# Designing a minibinder against a type IV pilus assembly protein

A tyrosine stands out from a helix of the target, a type IV pilus assembly protein from Mycoavidus. Leucine and isoleucine side chains lie along the same helix, with charged residues toward both ends of the site.

Target sequence: MVALAIIASMHFYIIPSYQNSIRRGHRLAACIALYRAAQMIERSGEDLARVASGNVWSLPAGFDQAPQDAKAVYRLHVRAKNQTNGGYTIEAEPINPGPMQGDICGSYLLDANGRRANQALGEAAQASSRMMAYCWQGR

Starting binder, 68 residues: DDDDDDDEYMMQLMYQRLGALQKAEKRLRRARAAGDDEAEVEKAERAVREALPPLTILFPAFVKRIQQ

Folding the sequences together gives this model.
């Protein structure tokens, strides 16, 4: 009887914070993967940036997902140079279906100027200070 | 129970290190935009390169726990 009461109590109080911790860990994985990929691009110079066909580039194995060496939760790819991004934008897009499907932070974007943005629902790429804290700083 | 406290501590530590990396990258962007000399830009570039390994070394073990 006591074990059942303990399990029931944990269910009501722990599950939301556990799910929030899992999402925070996956957001952290996306951020780490973005900066890791950006550093690889910067060290490789323009050679990697010109490998892709069209305006979207595939990242090599080891840099194309988050987290690395585990079940992928985000897929990473590179958007080509435009007028404002400094040469590239790296996107970490949630894999659907998956644990980050529909997350408020959506896709993570990091450009060559270090600008950080999120794209949820497709239309509003923005990084308010509150969104920056929540999505990029684990708050 | 002890594992939960360790996981939260590790997550906070990882986000602190991510914050340090982000700060180093911001300083690099500023140095490049201001046209600082090559020595200051290289110093900032090195700081970015050195801020990443602590994250990539520590995170893989943590990720296995959150994917259980």
């Amino acid at each position: 009887m006591v074990a059942l009461a303990i399990i029931a109590s944990m269910h009501f109080y722990i599950i939301p914070s556990y799910q929030n911790s899992i999402r925070r860990g996956h957001r952290l994985a996306a951020c780490i993967a973005l900066y890791r990929a950006a550093q690889m691009i910067e060290r490789s110079g323009e050679d990697l940036a010109r490998v892709a066909s069209g305006n979207v580039w595939s990242l090599p194995a080891g840099f194309d997902q988050a987290p690395q060496d585990a079940k992928a939760v985000y897929r990473l790819h590179v958007r080509a140079k435009n007028q404002t991004n400094g040469g590239y934008t790296i996107e970490a897009e949630p894999i659907n279906p998956g644990p980050m499907q529909g997350d408020i932070c959506g896709s993570y974007l990091l450009d060559a100027n270090g600008r950080r943005a999120n794209q949820a629902l497709g239309e509003a790429a923005q990084a308010s200070s509150r969104m920056m804290a929540y999505c990029w700083q684990g708050r | 129970d002890d594992d939960d406290d360790d996981d939260e501590y590790m997550m906070q530590l990882m986000y602190q290190r991510l914050g340090a990396l982000q700060k180093a990258e911001k300083r690099l962007r500023r140095a490049r935009a201001a046209g600082d000399d090559e020595a200051e830009v290289e110093k900032a570039e090195r700081a970015v390169r050195e801020a990443l390994p602590p994250l990539t070394i520590l995170f893989p073990a943590f990720v296995k726990r959150i994917q259980q």

All structures and outcomes here reflect how a predictive model saw the interface, and none came from a laboratory measurement.

The starting binder used two helices. On the first, Glu8 paired with target Arg24, Met14 and Tyr15 lay against target Leu28, and Leu18, Leu21, Gln22 and Glu25 gathered around target Tyr35. On the second, Leu55 and Phe59 covered target Ile32. Each variant mutated the best design so far, so every mutated position below belongs to the binder.

1. With Met14 to Leu, Val48 to Asn and Arg49 to Ser, predicted binding to the target deteriorated sharply. Met14 had rested on target Leu28, while Val48 had touched target Gln39 and hydrogen-bonded to it through the backbone. Arg49 had only grazed that glutamine. No reliable pose emerged, so the responsible mutation could not be identified.

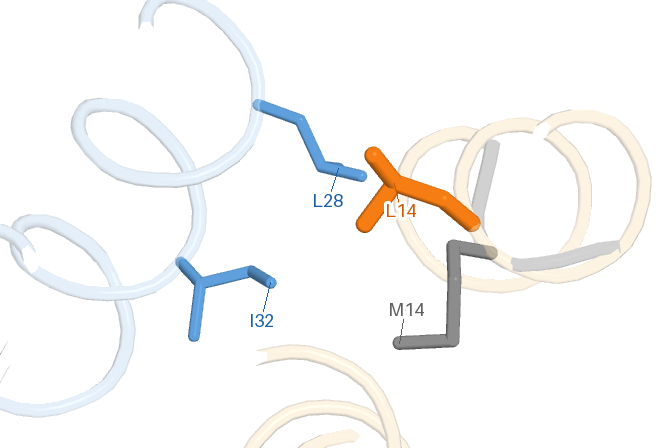
Met14 to Leu near target Leu28 and Ile32, overlaid on the earlier pose, with the old side chain gray, the new one orange and target residues blue. Each close-up shows one of several predicted models, with close polar atoms joined by dashes; the text follows the consensus of the predictions, so the two can differ.

2. The variant with Arg29 to Lys, Leu55 to Phe and Gln67 to Leu was judged far worse in predicted binding. Lys29 traded contact with target Asn113 for a hydrogen bond to the backbone of target Ala112, and Leu67 left target Lys71 for Gly25, His26 and Pro67. Phe55 still met target Ile32, but binder Phe59 lost its hydrophobic contacts, perhaps crowded by the new ring.

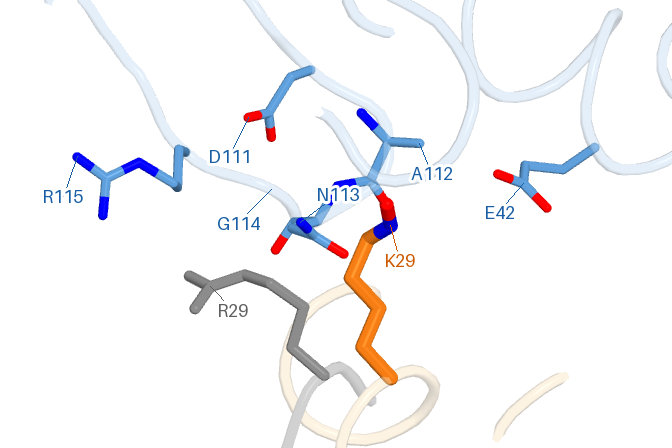
Arg29 to Lys beside target Glu42, Ala112 and Asn113.

3. The variant with Tyr15 to Arg and Ile66 to Phe was expected to bind much less avidly than the best design so far. Tyr15 had lain against target Leu28, Gln137 and Gly138, and Ile66 against target Gly25. The new complex could not be placed confidently. Arginine may have suited a spot near target Arg24 poorly, though the bulkier Phe66 could also have contributed.

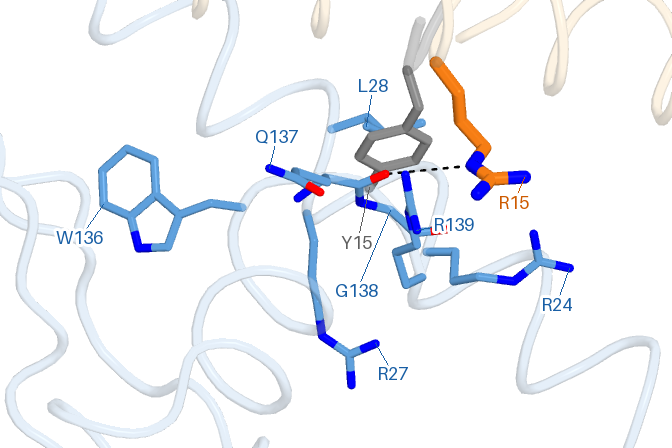
Tyr15 to Arg among target Arg24, Leu28 and Gln137.

4. Carrying Gln22 to Pro and Leu55 to Ile, the design was predicted to be a far weaker binder. Gln22 had hydrogen-bonded to target Arg116 and the backbone of target Trp136, and Leu55 had covered target Ile32. No dependable pose was found. Proline lacks the amide hydrogen that a helix needs, making distortion of the first helix a plausible cause.

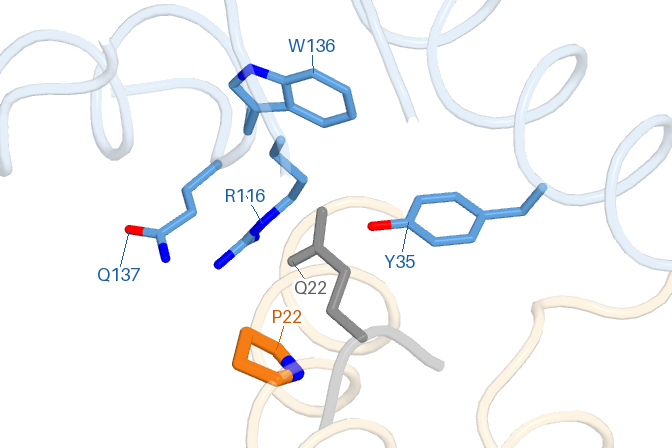
Gln22 to Pro, overlaid on the earlier pose, near target Tyr35, Arg116 and Trp136.

5. With Glu8 to Asp and Tyr15 to Phe, predicted binding fell steeply. The pose was uncertain, although both mutations were conservative. Aspartate may have been too short for the salt bridge to target Arg24, and phenylalanine lacked the hydroxyl available to Tyr15 for hydrogen bonding to the target backbone. Their effects could not be separated.

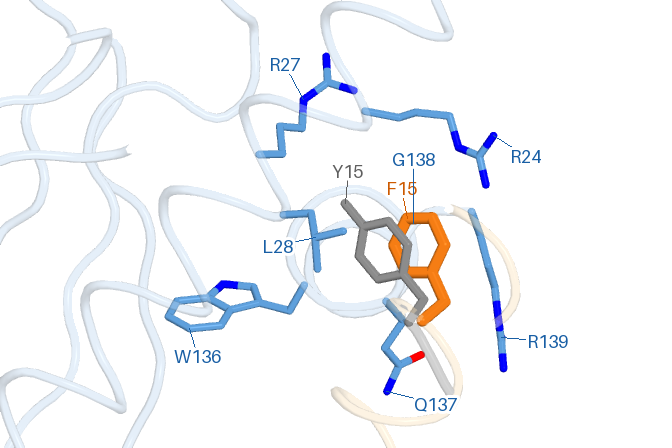
Tyr15 to Phe, overlaid on the earlier pose, near target Arg24, Leu28 and Gln137.

6. The variant with Gln22 to Gly, Glu25 to Phe and Phe59 to His was judged better in predicted binding. Glu25 had touched only target Tyr35, whereas Phe25 also reached target Ala38, Glu42 and Gly114. Gly22 gave up the glutamine's hydrogen bonds, but the backbone of binder Leu18 gained one to target Arg116. His59 made no lasting contact. Possibly the ring filled a hollow while glycine allowed a closer approach. All three mutations were carried forward.

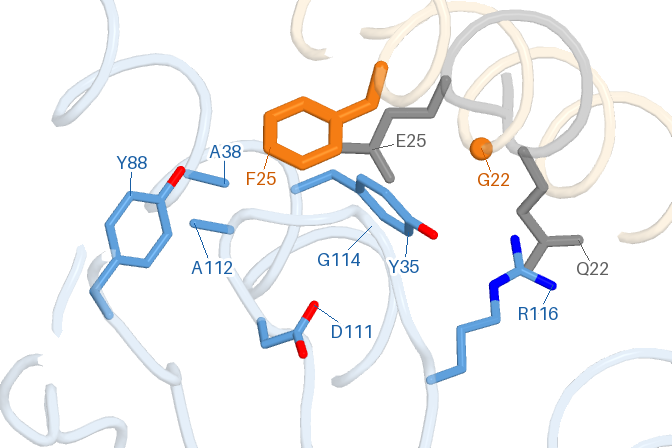
Glu25 to Phe and Gln22 to Gly near target Tyr35, Ala38, Gly114 and Arg116.

7. The variant with Leu18 to Ala and Arg32 to Ile was expected to bind far less avidly than the new best design. Leu18 had nestled against target Cys31 and Tyr35, and Arg32 had formed a salt bridge with target Glu42. No trustworthy pose remained. Alanine would cover less hydrophobic surface and isoleucine cannot pair with an acid, so either loss could have mattered.

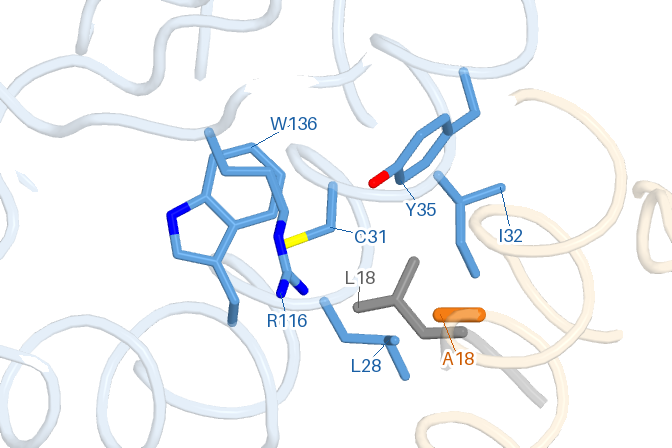
Leu18 to Ala near target Cys31, Tyr35 and Arg116.

8. Carrying Tyr15 to Leu, Arg32 to Gln and Ile66 to Val, the design was modelled as a much weaker binder. The mutations removed the ring lying against target Leu28 and Trp136 through Gly138, along with a charge paired with target Glu42. Ile66 had held no stable contact, so the other two were likelier causes, though no clear pose was available to check this.

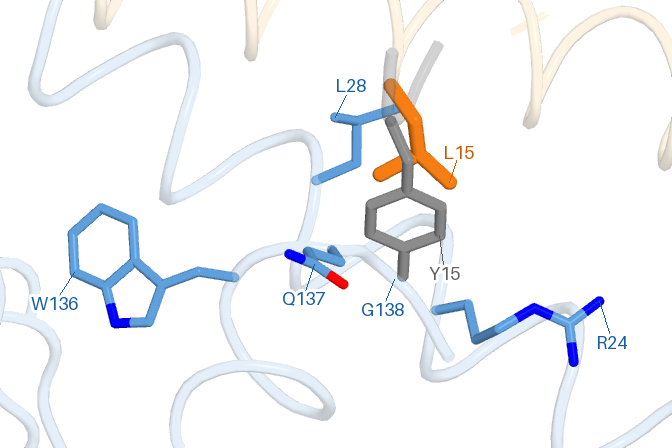
Tyr15 to Leu among target Leu28, Trp136 and Gln137.

9. With Arg29 to Tyr and Arg49 to Asn, computed binding deteriorated. Arg29 had made a salt bridge to target Glu42 and hydrogen bonds to the backbone of target Gly86 and Ala112. Tyr29 bonded to target Tyr88 instead, and binder Phe25 lost touch with target Glu42 and Gly114. Asn49 removed a positive charge near target Arg43 and bonded to target Gln39, but this apparently did not compensate.

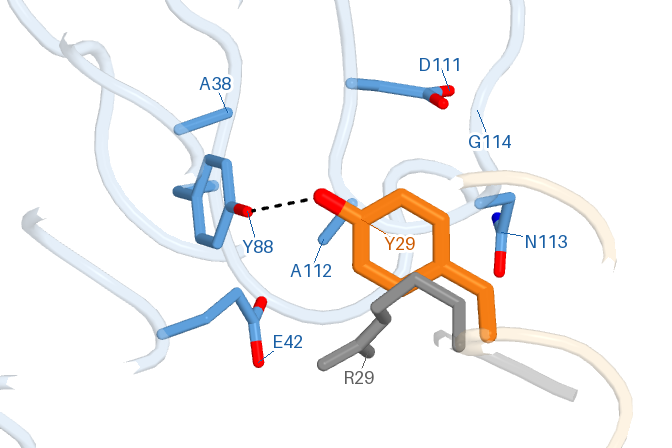
Arg29 to Tyr near target Glu42, Tyr88 and Ala112.

10. The variant with Met11 to Arg, Gly19 to Phe and His59 to Tyr was judged about equivalent in predicted binding. Unlike His59, Tyr59 settled against target Gly25, Leu28, Ala29 and Ile32. Arg11, however, replaced methionine's packing against target Arg24 and Leu28 with a like charge near Arg24, and Phe19 hardly engaged the target. Gain and loss may have cancelled, and the mutations were not kept.

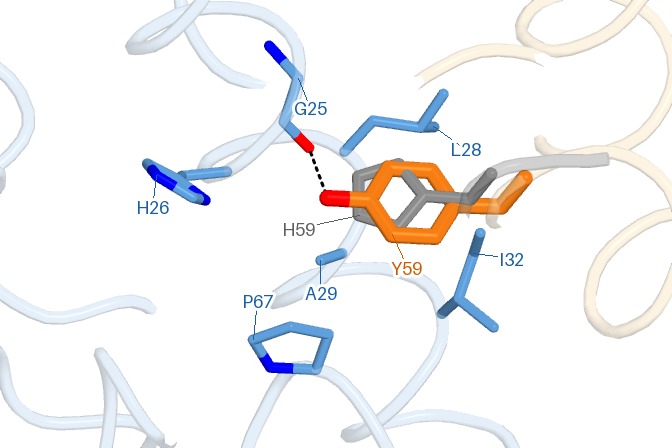
His59 to Tyr near target Gly25, Leu28, Ala29 and Ile32.

11. The variant with Arg49 to Phe and Leu52 to Tyr was predicted to bind less avidly than the best design so far. Phe49 removed the like charge near target Arg43 but merely brushed target Gln39. Leu52 had spanned target Tyr35, Arg36 and Gln39, whereas Tyr52 kept only Arg36, suggesting that the flat ring fitted less well than leucine.

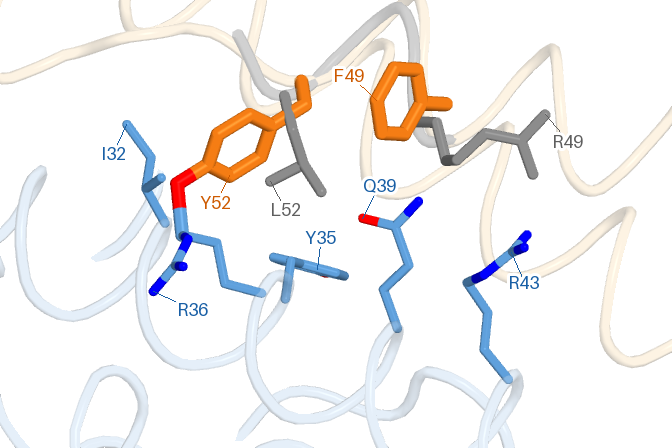
Leu52 to Tyr and Arg49 to Phe near target Tyr35, Arg36, Gln39 and Arg43.

12. Carrying Phe62 to Tyr and Gln67 to Asn, the design was predicted to be a stronger binder. Neither old residue had held a persistent contact. Tyr62 hydrogen-bonded to the backbone of target Ser21, and Asn67 to target Tyr18, while binder His59 came to rest on target Leu28 and Ile32. Together, the new bonds may have secured the end of the second helix. Both mutations were carried forward.

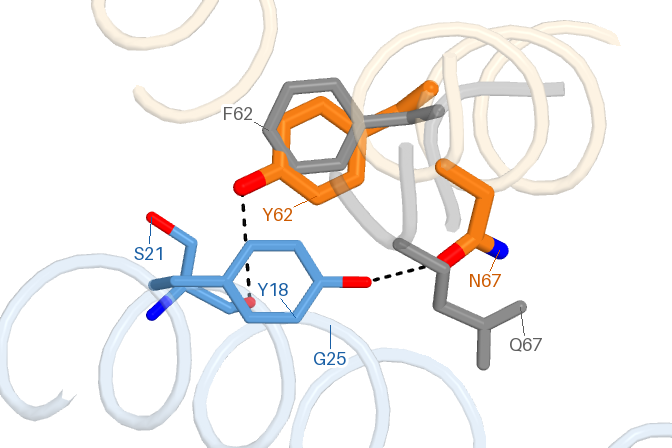
Phe62 to Tyr and Gln67 to Asn near target Tyr18 and Ser21.

13. With Gly19 to Glu, Lys26 to Arg and Glu45 to Phe, predicted binding declined. Glu19 gained a salt bridge to target Arg116, and Phe45 spread over target Gln39, Glu42 and Arg43. Yet Arg26 loosened the lysine's contact with target Gly114, and binder His59 lost its contacts with target Gly25, Leu28 and Ala29. These losses seemed to outweigh the additions.

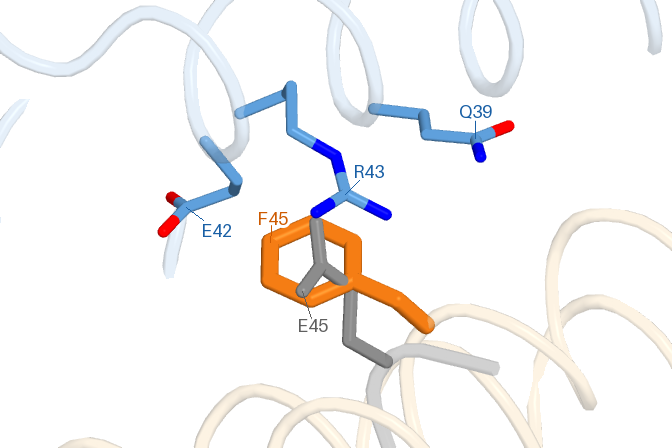
Glu45 to Phe beside target Gln39, Glu42 and Arg43.

14. The variant with Met14 to Ala and Lys26 to Arg was judged far worse in predicted binding. Ala14 still touched target Leu28, though with a much smaller side chain. Arg26 still met target Gly114 but brought its charge close to target Arg116. Binder His59 again lost contacts. Reduced burial and repulsion were both plausible causes.

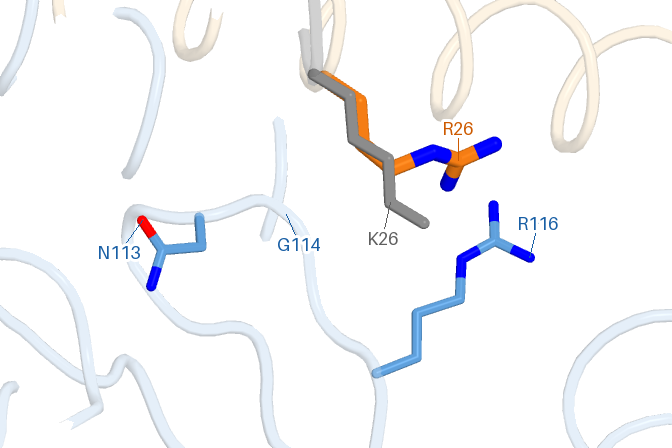
Lys26 to Arg near target Asn113, Gly114 and Arg116.

15. The variant with Tyr15 to His, Phe25 to Leu and Lys26 to Arg was expected to bind much less avidly. His15 retained most of the tyrosine's partners and Arg26 stayed on target Gly114, but Leu25 no longer reached target Ala38 or Gly114. The pose shifted, and binder Leu18 lost its backbone bond to target Arg116. The smaller side chains may have seated the first helix less well.

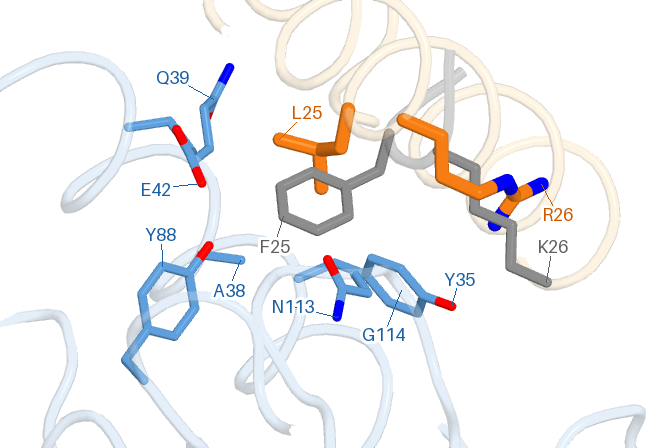
Phe25 to Leu and Lys26 to Arg near target Tyr35, Ala38 and Gly114.

16. Carrying Glu8 to Thr, Tyr15 to Leu and Arg32 to Met, the design was modelled as a far weaker binder. The salt bridges from position 8 to target Arg24 and from position 32 to target Glu42 both vanished. Of the tyrosine's partners, Leu15 kept only target Gln137. Weakening both ends of the first helix together could explain the large drop.

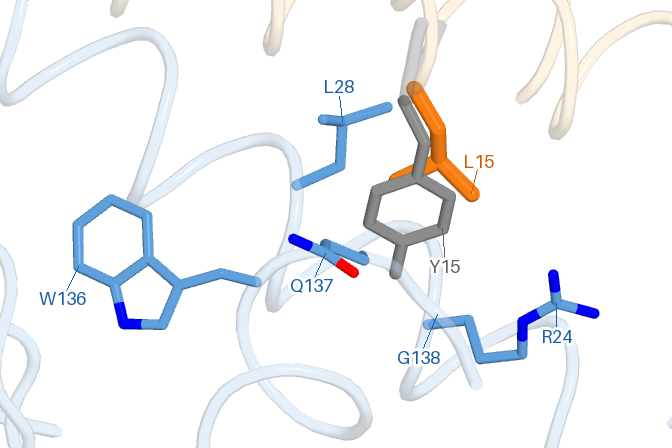
Tyr15 to Leu near target Leu28, Trp136 and Gln137.

17. With Gly22 to Gln, Leu52 to Lys and Pro54 to Phe, computed binding deteriorated severely. No convincing pose was obtained. Glutamine may no longer have fitted near target Tyr35 with Phe25 present, and lysine put a positive charge where Leu52 had touched target Arg36. Pro54 had made no regular contact, but replacing it could have altered the binder's shape.

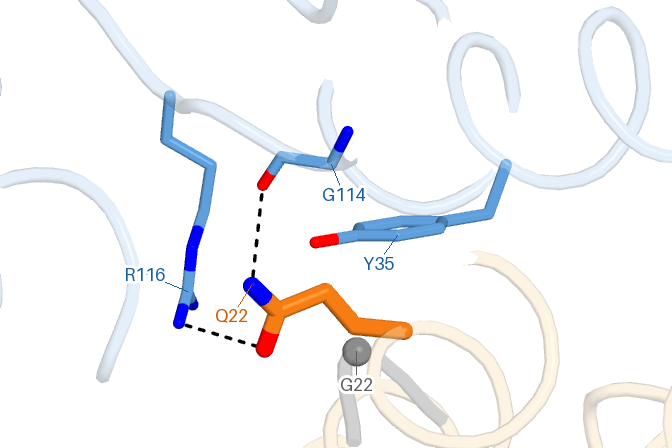
Gly22 to Gln near target Tyr35, Gly114 and Arg116.

18. The variant with Gly22 to Asn and Phe25 to Leu was judged far worse in predicted binding. Asn22 added a hydrogen bond to target Tyr35 and pressed against target Arg116. However, Leu25 retained only target Tyr35, and the backbone bond from binder Leu18 to target Arg116 disappeared. The glycine and phenylalanine may have worked as a pair.

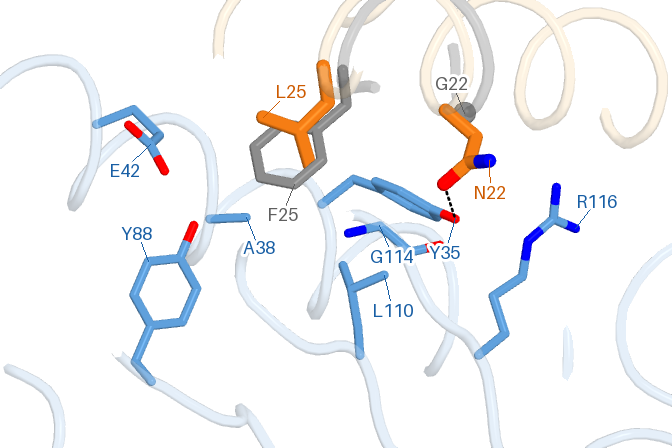
Phe25 to Leu and Gly22 to Asn near target Tyr35, Ala38, Glu42 and Arg116.

The best design overall was variant 12, which combined Gln22 to Gly, Glu25 to Phe, Phe59 to His, Phe62 to Tyr and Gln67 to Asn. It was predicted to bind far better than the start, with a confidently modelled interface.

Final sequence: DDDDDDDEYMMQLMYQRLGALGKAFKRLRRARAAGDDEAEVEKAERAVREALPPLTILHPAYVKRINQ

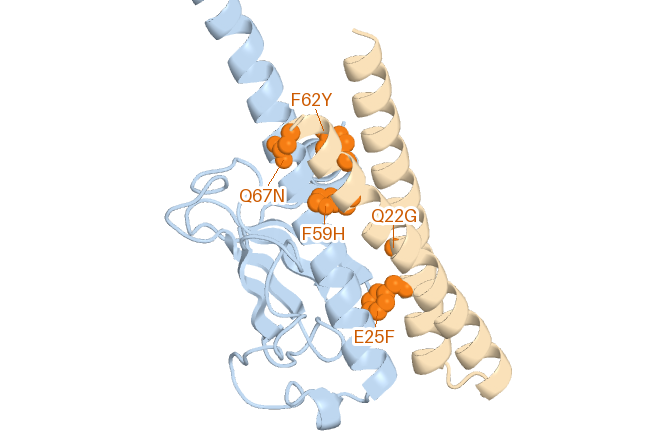
The final complex, with the target pale blue, the binder pale orange and side chains that differ from the start as orange spheres.

Because mutations always came in groups, preferences at single positions remained inferences. The predictions favored a hydrophobic core along the target helix: binder Met11, Met14 and Tyr15 around target Leu28, binder Leu18, Leu21, Phe25 and Leu52 around target Tyr35, and binder Leu55 over target Ile32. A large ring at binder position 25 did well alongside glycine at 22, and every variant that replaced Tyr15 fared far worse.

Around that core, the predictions favored well-placed polar groups: binder Glu8 opposite target Arg24, binder Arg29 and Arg32 opposite target Glu42, and hydrogen-bonding Tyr62 and Asn67 reaching target Ser21 and Tyr18. They argued against smaller core side chains, proline within the first helix, arginine in place of Lys26, loss of the salt bridges, and new contacts gained at the expense of the existing fit.